# Tuning a minibinder against GreA

The surface covered by this binder was a mostly helical face of GreA, a bacterial transcription elongation factor, where aromatic side chains lay among charged ones. The binder was a helical miniprotein of 80 residues. Everything said here about structures and binding outcomes came from computation, not measurement.

Target sequence: MKEREVPTNHIVDGLKEKLASLERELKVEIPERIRHARELGDLRESGEYETAKDRQGFLQARIAFLRRRIAELSTIDLSRIPRDRIAFGSTVHLKDPDTGEDKVYRLVASEEVNTERGWISPGSPVGQALLGRREGDTVNIRTPNGSRRCEIIRVVTLHDELAAETASP

Starting binder: MLSKEKRKKIIDFVKKNGGIDVNDLDWKDLLEEFKANLEADPELFKEVVKFLESLGYDNLSSVYEVVFTLEYLIKKVREQ

Structure prediction before any mutation:
């Protein structure tokens, strides 16, 4: 069976089209708005200059952000990421059967780790315990205070998230 | 440079909906928590998109873009 396509190719293409549109606005429209606002030379028209400068700053930041996001998605080989098991990008809901306590973990890139919020890397001890598991599995979660057995009650994979969040540019 | 009206709207909105005080040192961590809420709640996502559009920040189709825009705005508020 051959993997037909990686869902992120469609998503990446859509983001690239959005990027191109924003780059056109920044390179063509914004300079003209700024030039025109300067030619008015009136303090009452400074509002258009400031609005154009605000838009310029936002576009510059958003373009940088989109370029980074495209690069991140382009380096993920989604054909190697399971659709039905915990993997990079998964959100995992756990239940401790002894205490009834719920926990939520998300497997994220190293740059996004926030262990206090349950945002962990796949390489961490907890991440390693979760990788490859499915809903209904029981796992041992190692914490500084010891190991706990937990049941995986819900998994939202990267495929699920990307399909829901970026379905159509 | 954000207008005083936009600044106040942003401060009030992120506090009310995300529990984020823009002057707190941990505001980025709180924003990450808000991101998780946006991922889990489509109606909240739509509400935040509407808010950002009302300020002129449109064409936002993903939680990543929304969170980026909120981070940008919080940084702008903190700089002023």
């Amino acid at each position: 069976m051959k993997e037909r396509e990686v869902p992120t190719n469609h998503i990446v293409d859509g983001l690239k089209e959005k990027l191109a549109s924003l780059e056109r606005e920044l390179k063509v429209e914004i300079p003209e708005r700024i030039r025109h606002a300067r030619e008015l030379g009136d303090l009452r028209e400074s509002g258009e200059y400031e609005t154009a400068k605000d838009r310029q700053g936002f576009l510059q930041a958003r373009i940088a952000f989109l370029r980074r996001r495209i690069a991140e998605l382009s380096t993920i080989d989604l054909s190697r990421i399971p659709r039905d098991r915990i993997a990079f990008g998964s959100t995992v809901h756990l239940k401790d059967p002894d205490t009834g306590e719920d926990k939520v973990y998300r497997l994220v890139a190293s740059e996004e780790v926030n262990t206090e919020r349950g945002w962990i890397s796949p390489g961490s001890p907890v991440g390693q315990a979760l990788l490859g598991r499915r809903e209904g599995d029981t796992v041992n979660i190692r914490t500084p205070n010891g190991s706990r057995r937990c049941e995986i009650i819900r998994v939202v994979t990267l495929h699920d998230e990307l399909a829901a969040e970026t379905a159509s540019p | 440079m954000l207008s005083k009206e936009k600044r106040k709207k942003i401060i009030d909105f992120v506090k009310k909906n995300g529990g984020i005080d823009v002057n707190d040192l941990d505001w980025k961590d709180l924003l990450e928590e808000f991101k998780a809420n946006l991922e889990a709640d489509p109606e909240l996502f739509k509400e935040v998109v509407k808010f950002l559009e009302s300020l002129g920040y449109d064409n936002l189709s993903s939680v990543y873009e929304v969170v980026f825009t909120l981070e940008y705005l919080i940084k702008k508020v903190r700089e002023q």

At the outset, the binder's fourth helix and the loop before it lay across the target's Lys18 and the stretch from Asp54 to Arg69. Each step made one swap in the best design so far.

## A40Q

Ala40, in the binder's second helix, had no steady contact with the target. The predicted effect of glutamine was neutral. The pose shifted, but the longer side chain found no lasting partner, and the swap was not kept.

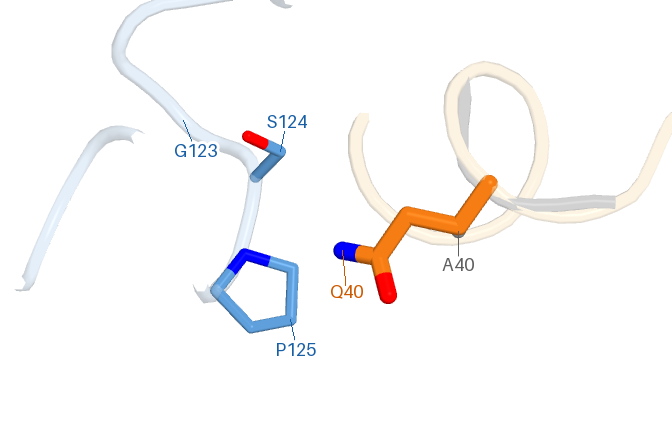
A40Q near the target's Gly123, Ser124 and Pro125, with the old side chain in gray, the new one in orange and target residues in blue. In every panel, a dashed line is a polar contact in that particular model; a bond that most other predictions lack is treated as absent in the text.

## F68L

The binder's Phe68, in the fourth helix, rested against the target's Ala61, Arg62 and Phe65. Leucine there was computed to be unfavorable, and no reliable bound arrangement emerged. Leucine is also hydrophobic, but it probably could not cover this patch as a broad, flat ring did.

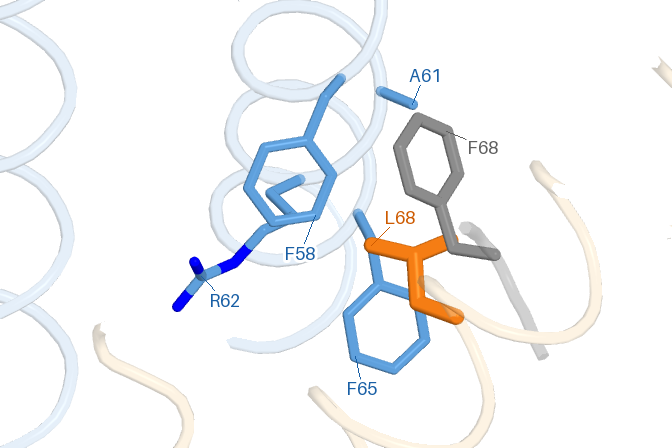
F68L with the target's Phe58, Ala61, Arg62 and Phe65.

## E39D

Glu39, in the binder's second helix, lacked a steady partner. Shortening it to aspartate made no appreciable predicted difference. Asp39 formed a backbone hydrogen bond with the target's Thr115, hydrogen-bonded to Ser121 and touched Ser124. Such polar contacts may only repay the cost of displacing water, and glutamate stayed.

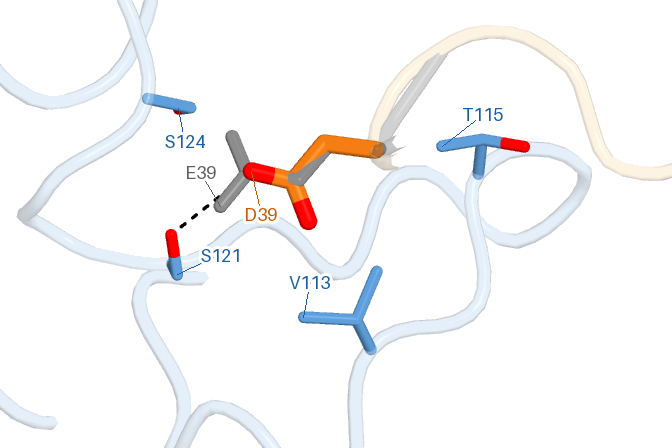
E39D with the target's Val113, Thr115, Ser121 and Ser124.

## E65K

The binder's Glu65, in the fourth helix, lay against the target's Lys18 and formed salt bridges with both Lys18 and Arg62. Reversing its charge was computed to be strongly unfavorable. The model could no longer place the binder with confidence, presumably because lysine removed both bridges and brought a positive charge between two others.

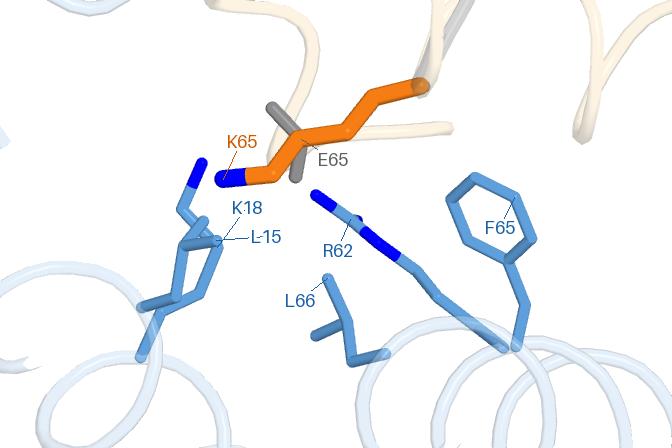
E65K with the target's Lys18, Arg62 and Phe65.

## E65D

This swap shortened the same bridging glutamate by one carbon. The predicted effect was neutral. Asp65 kept both salt bridges and leaned on the target's Arg62, while the binder's Phe68 gained contact with the target's Phe58. Charge seemed to matter more than reach, and the design retained glutamate.

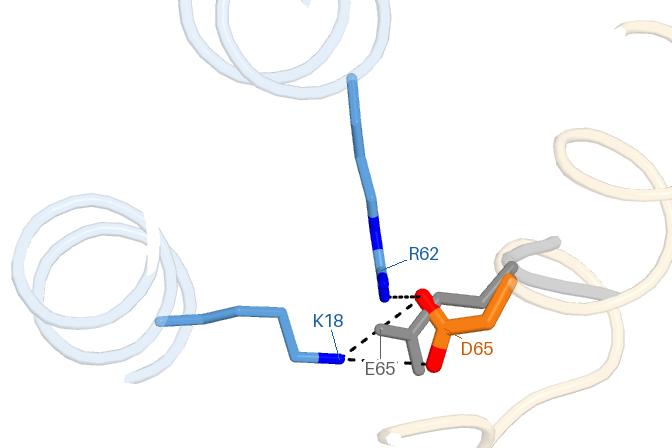
E65D with the target's Lys18 and Arg62.

## S62G

Ser62, in the binder's loop before the fourth helix, made no lasting target contact. Glycine was computed to be neutral and was not adopted. It made no contact either, suggesting that the serine hydroxyl contributed little.

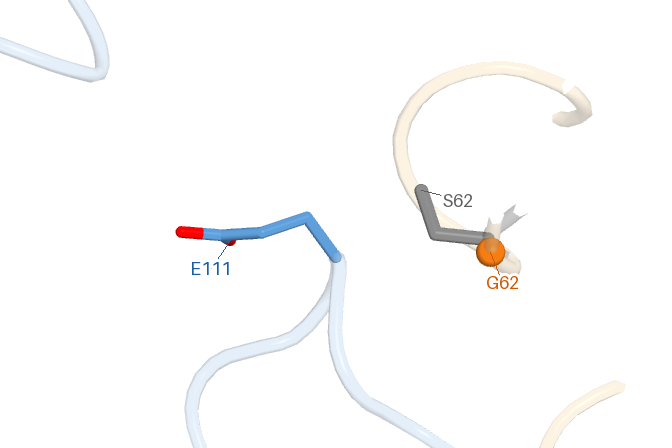
S62G near the target's Glu111.

## D29W

Asp29, in the binder's second helix, had no regular partner on the target. Tryptophan left predicted binding about level, although its ring settled against the target's Glu116, Arg117 and Gly118. That polar stretch probably offered little hydrophobic burial, and aspartate remained.

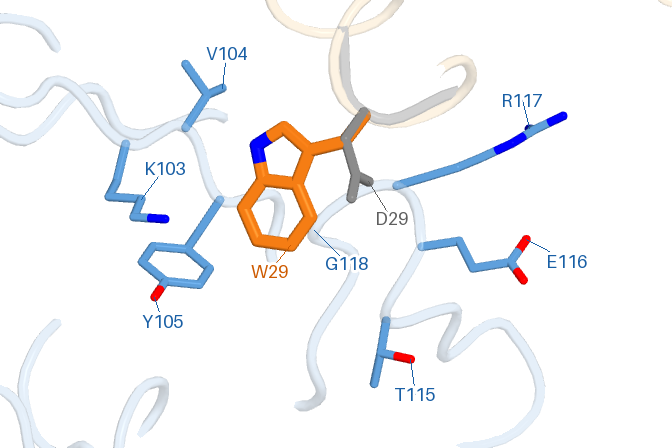
D29W with target residues including Glu116, Arg117 and Gly118.

## Y57F

The binder's loop residue Tyr57 hydrogen-bonded to the target's Asp54 and lay against its Phe58. The predicted effect of phenylalanine was negative, and the docking became uncertain. Since this swap removed only the hydroxyl, the bond to Asp54 was the likely loss.

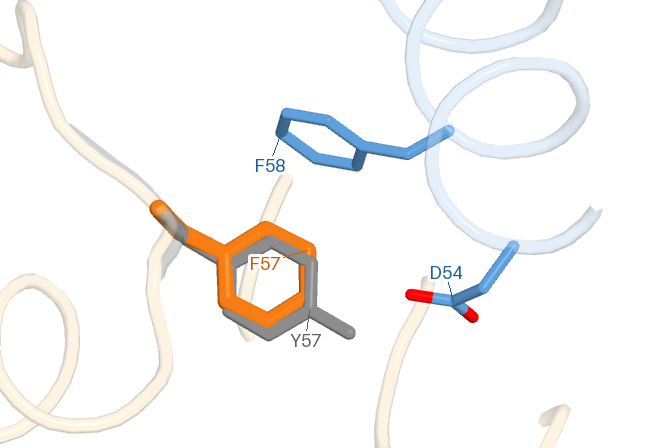
Y57F with the target's Asp54 and Phe58.

## E39Y

Here tyrosine replaced the binder's unpartnered Glu39. The swap was computed to be neutral and was set aside. In a shifted pose, Tyr39 touched the target's Val156, Glu161 and Ala164 and hydrogen-bonded to Glu161. Reaching a different patch apparently brought no net advantage.

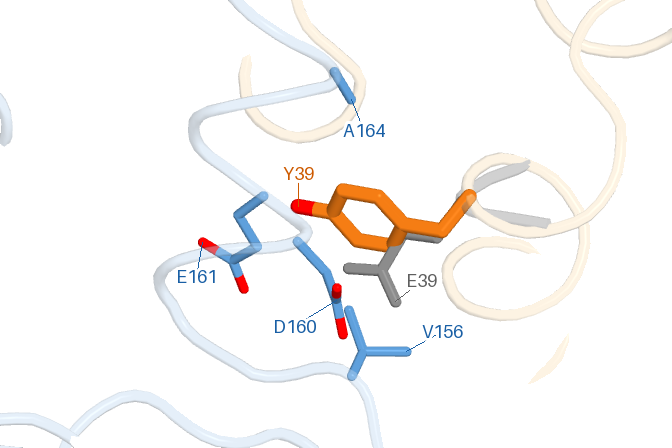
E39Y with the target's Val156, Asp160, Glu161 and Ala164.

## S62E

The binder's Ser62, without a steady contact of its own, became glutamate. The predicted effect was strongly negative, leaving no dependable pose. Lost contacts could not explain this. Because glycine had been tolerated, added bulk or negative charge near the target's acidic residues was a plausible cause.

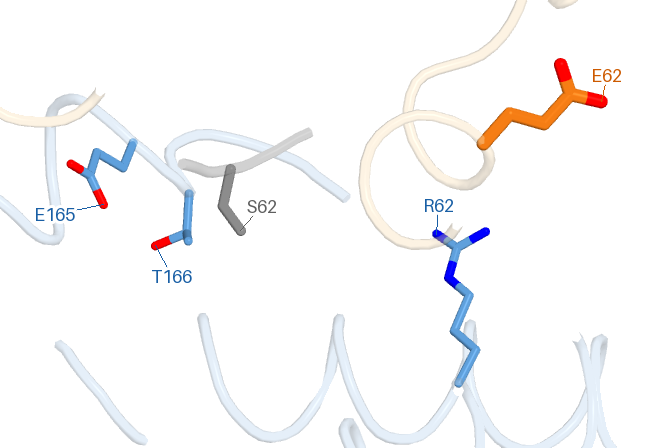
S62E with the target's Arg62, Glu165 and Thr166.

## E33M

Glu33, in the binder's second helix, had no persistent contact with GreA. Methionine was computed to be unfavorable, and the complex could not be modelled confidently. The contacts offered no explanation.

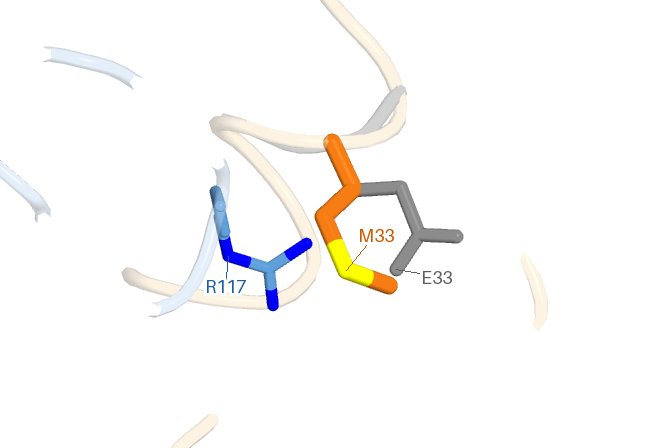
E33M near the target's Arg117.

## E65L

Leucine took the place of the binder's Glu65, the partner of the target's Lys18 and Arg62. Its predicted effect was negative, with no trustworthy placement of the binder. The three swaps here fit one reading: another acid preserved the bridges, an uncharged residue forfeited them, and a positive one added repulsion as well.

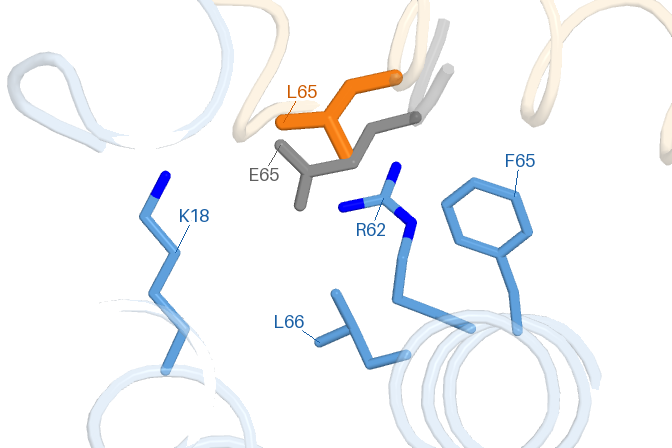
E65L with the target's Lys18, Arg62, Phe65 and Leu66.

## D29E

The binder's Asp29, which had no steady partner, was lengthened to glutamate. Predicted binding was essentially unchanged, so the swap was dropped. Glu29 also stayed clear of the target, consistent with a position that mattered little to the interface.

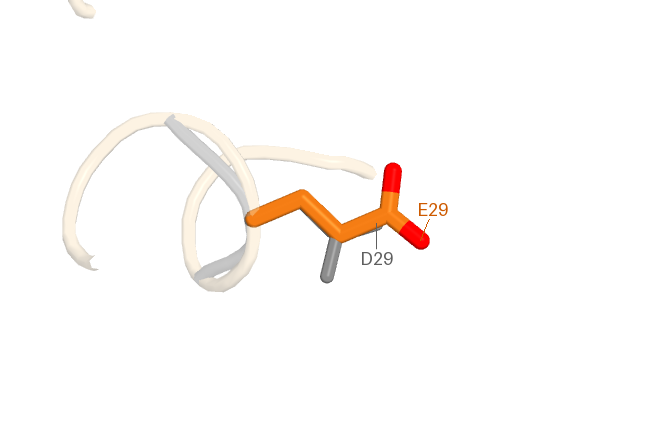
D29E, with no target residue close enough to be drawn.

## E39L

This step put leucine at the binder's Glu39, still without a steady contact. The predicted effect was neutral, and leucine was not retained. The pose moved, placing Leu39 against the target's Val156 and Glu161 and bringing the binder's Lys35 near the like-charged target Arg106. With acidic, aromatic and aliphatic residues faring alike, the position appeared permissive.

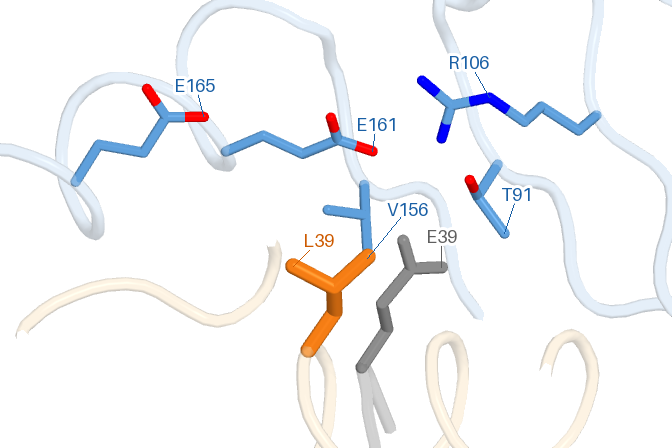
E39L with target residues including Arg106, Val156 and Glu161.

## D58F

The binder's loop residue Asp58 made a backbone hydrogen bond with the target's Arg62. Phenylalanine was computed to be unfavorable, and no convincing pose was found. A backbone bond can survive a side-chain change, so the ring may instead have disturbed the loop, or removed a useful negative charge near the target's Arg55.

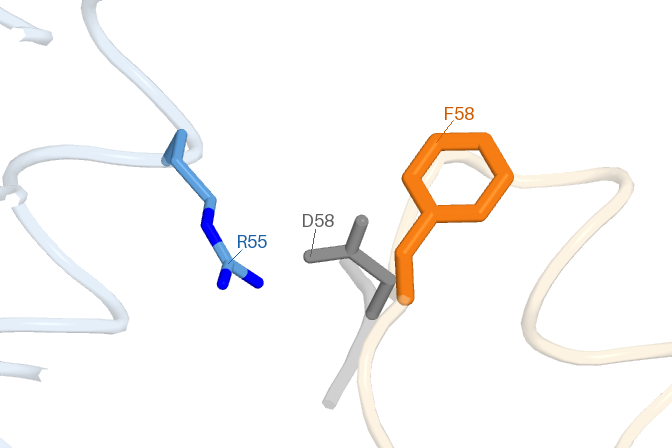
D58F near the target's Arg55.

## E32N

Glu32, in the binder's second helix, held no steady contact with the target. Asparagine was computed to be neutral and was not carried forward. It likewise found no partner, so the charge here seemed dispensable.

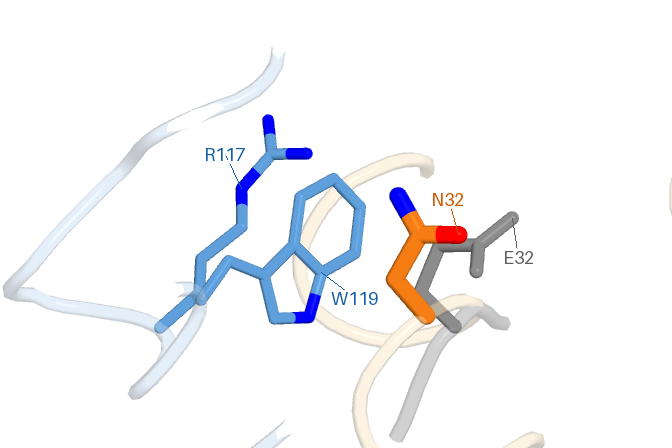
E32N near the target's Arg117 and Trp119.

## L60F

Leu60, in the binder's loop before the fourth helix, only grazed the target's Arg62. Phenylalanine was computed to be strongly favorable, and this variant became the best design so far. Phe60 merely brushed the target's Lys18 and Arg62, too little to explain so large a change. The ring may have steadied the loop, whose neighboring residues hydrogen-bonded to the target.

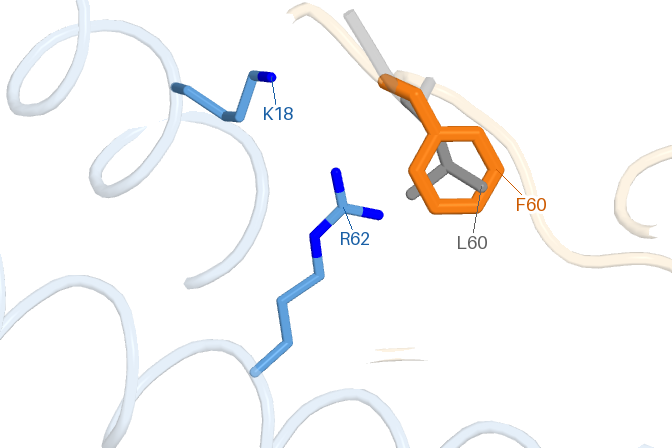
L60F with the target's Lys18 and Arg62.

## Y64D

In the design carrying Phe60, the binder's Tyr64, in the fourth helix, lay against the target's Phe65, Arg69 and Ser110. The predicted effect of aspartate was positive, and the swap was kept.

Asp64 still touched the target's Phe65, gave up the contact with Arg69 and hydrogen-bonded to Ser110. Elsewhere, the binder's Tyr57 and Phe60 gained packing against the target's Asp54 and Phe58, respectively. The binder's Glu39 traded the target's Val113 for Ser124, and the binder's Phe68 lost contact with the target's Arg62. The smaller side chain may have let the interface settle, with the new hydrogen bond contributing too.

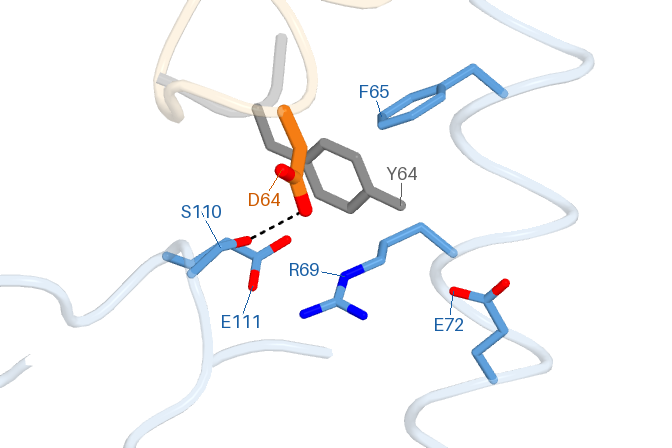
Y64D with the target's Phe65, Arg69, Glu72, Ser110 and Glu111.

## The resulting design

The best design overall carried L60F and Y64D. Its predicted binding was far better than that of the starting binder, and its interface was modelled with confidence.

Final binder: MLSKEKRKKIIDFVKKNGGIDVNDLDWKDLLEEFKANLEADPELFKEVVKFLESLGYDNFSSVDEVVFTLEYLIKKVREQ

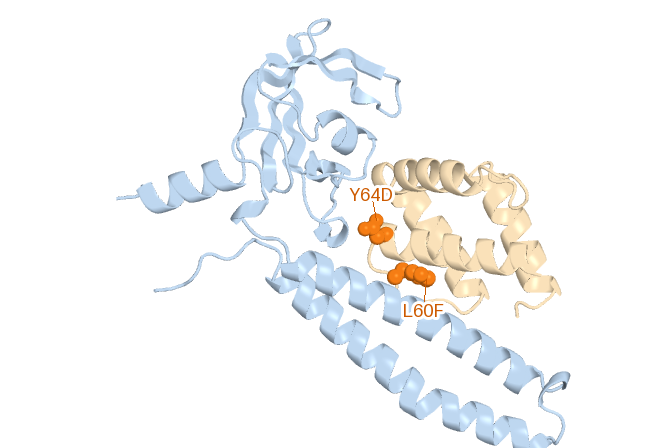
The whole final complex, with the target in pale blue, the binder in pale orange and the side chains changed by L60F and Y64D as orange spheres.

## What GreA asked of a binder

The predictions favored an acid at binder position 65, either glutamate or aspartate, to bridge the target's Lys18 and Arg62. They also favored aromatic rings along the target's helical face: the binder's Phe68 against Ala61 and Phe65, and its Tyr57 against Phe58, with a hydroxyl for Asp54. The binder's Thr69 and Tyr72 also covered the target's Phe58, though neither was varied.

In the binder's loop, the models preferred phenylalanine at 60, which ended up against the target's Phe58 and Arg62, and aspartate at 58, which ended up in a salt bridge with Arg55. A small residue suited binder position 62. At binder position 64, in the presence of Phe60, aspartate bonded to the target's Ser110 was preferred over tyrosine.

The predictions argued against lysine or leucine at binder position 65, glutamate at 62, phenylalanine at 57 or 58, leucine at 68 and, for unclear reasons, methionine at 33. Swaps at 29, 32, 39 and 40 in the second helix brought no predicted gain, even when they added contacts. The computed improvements came from the loop and the start of the fourth helix, beside the existing salt bridges.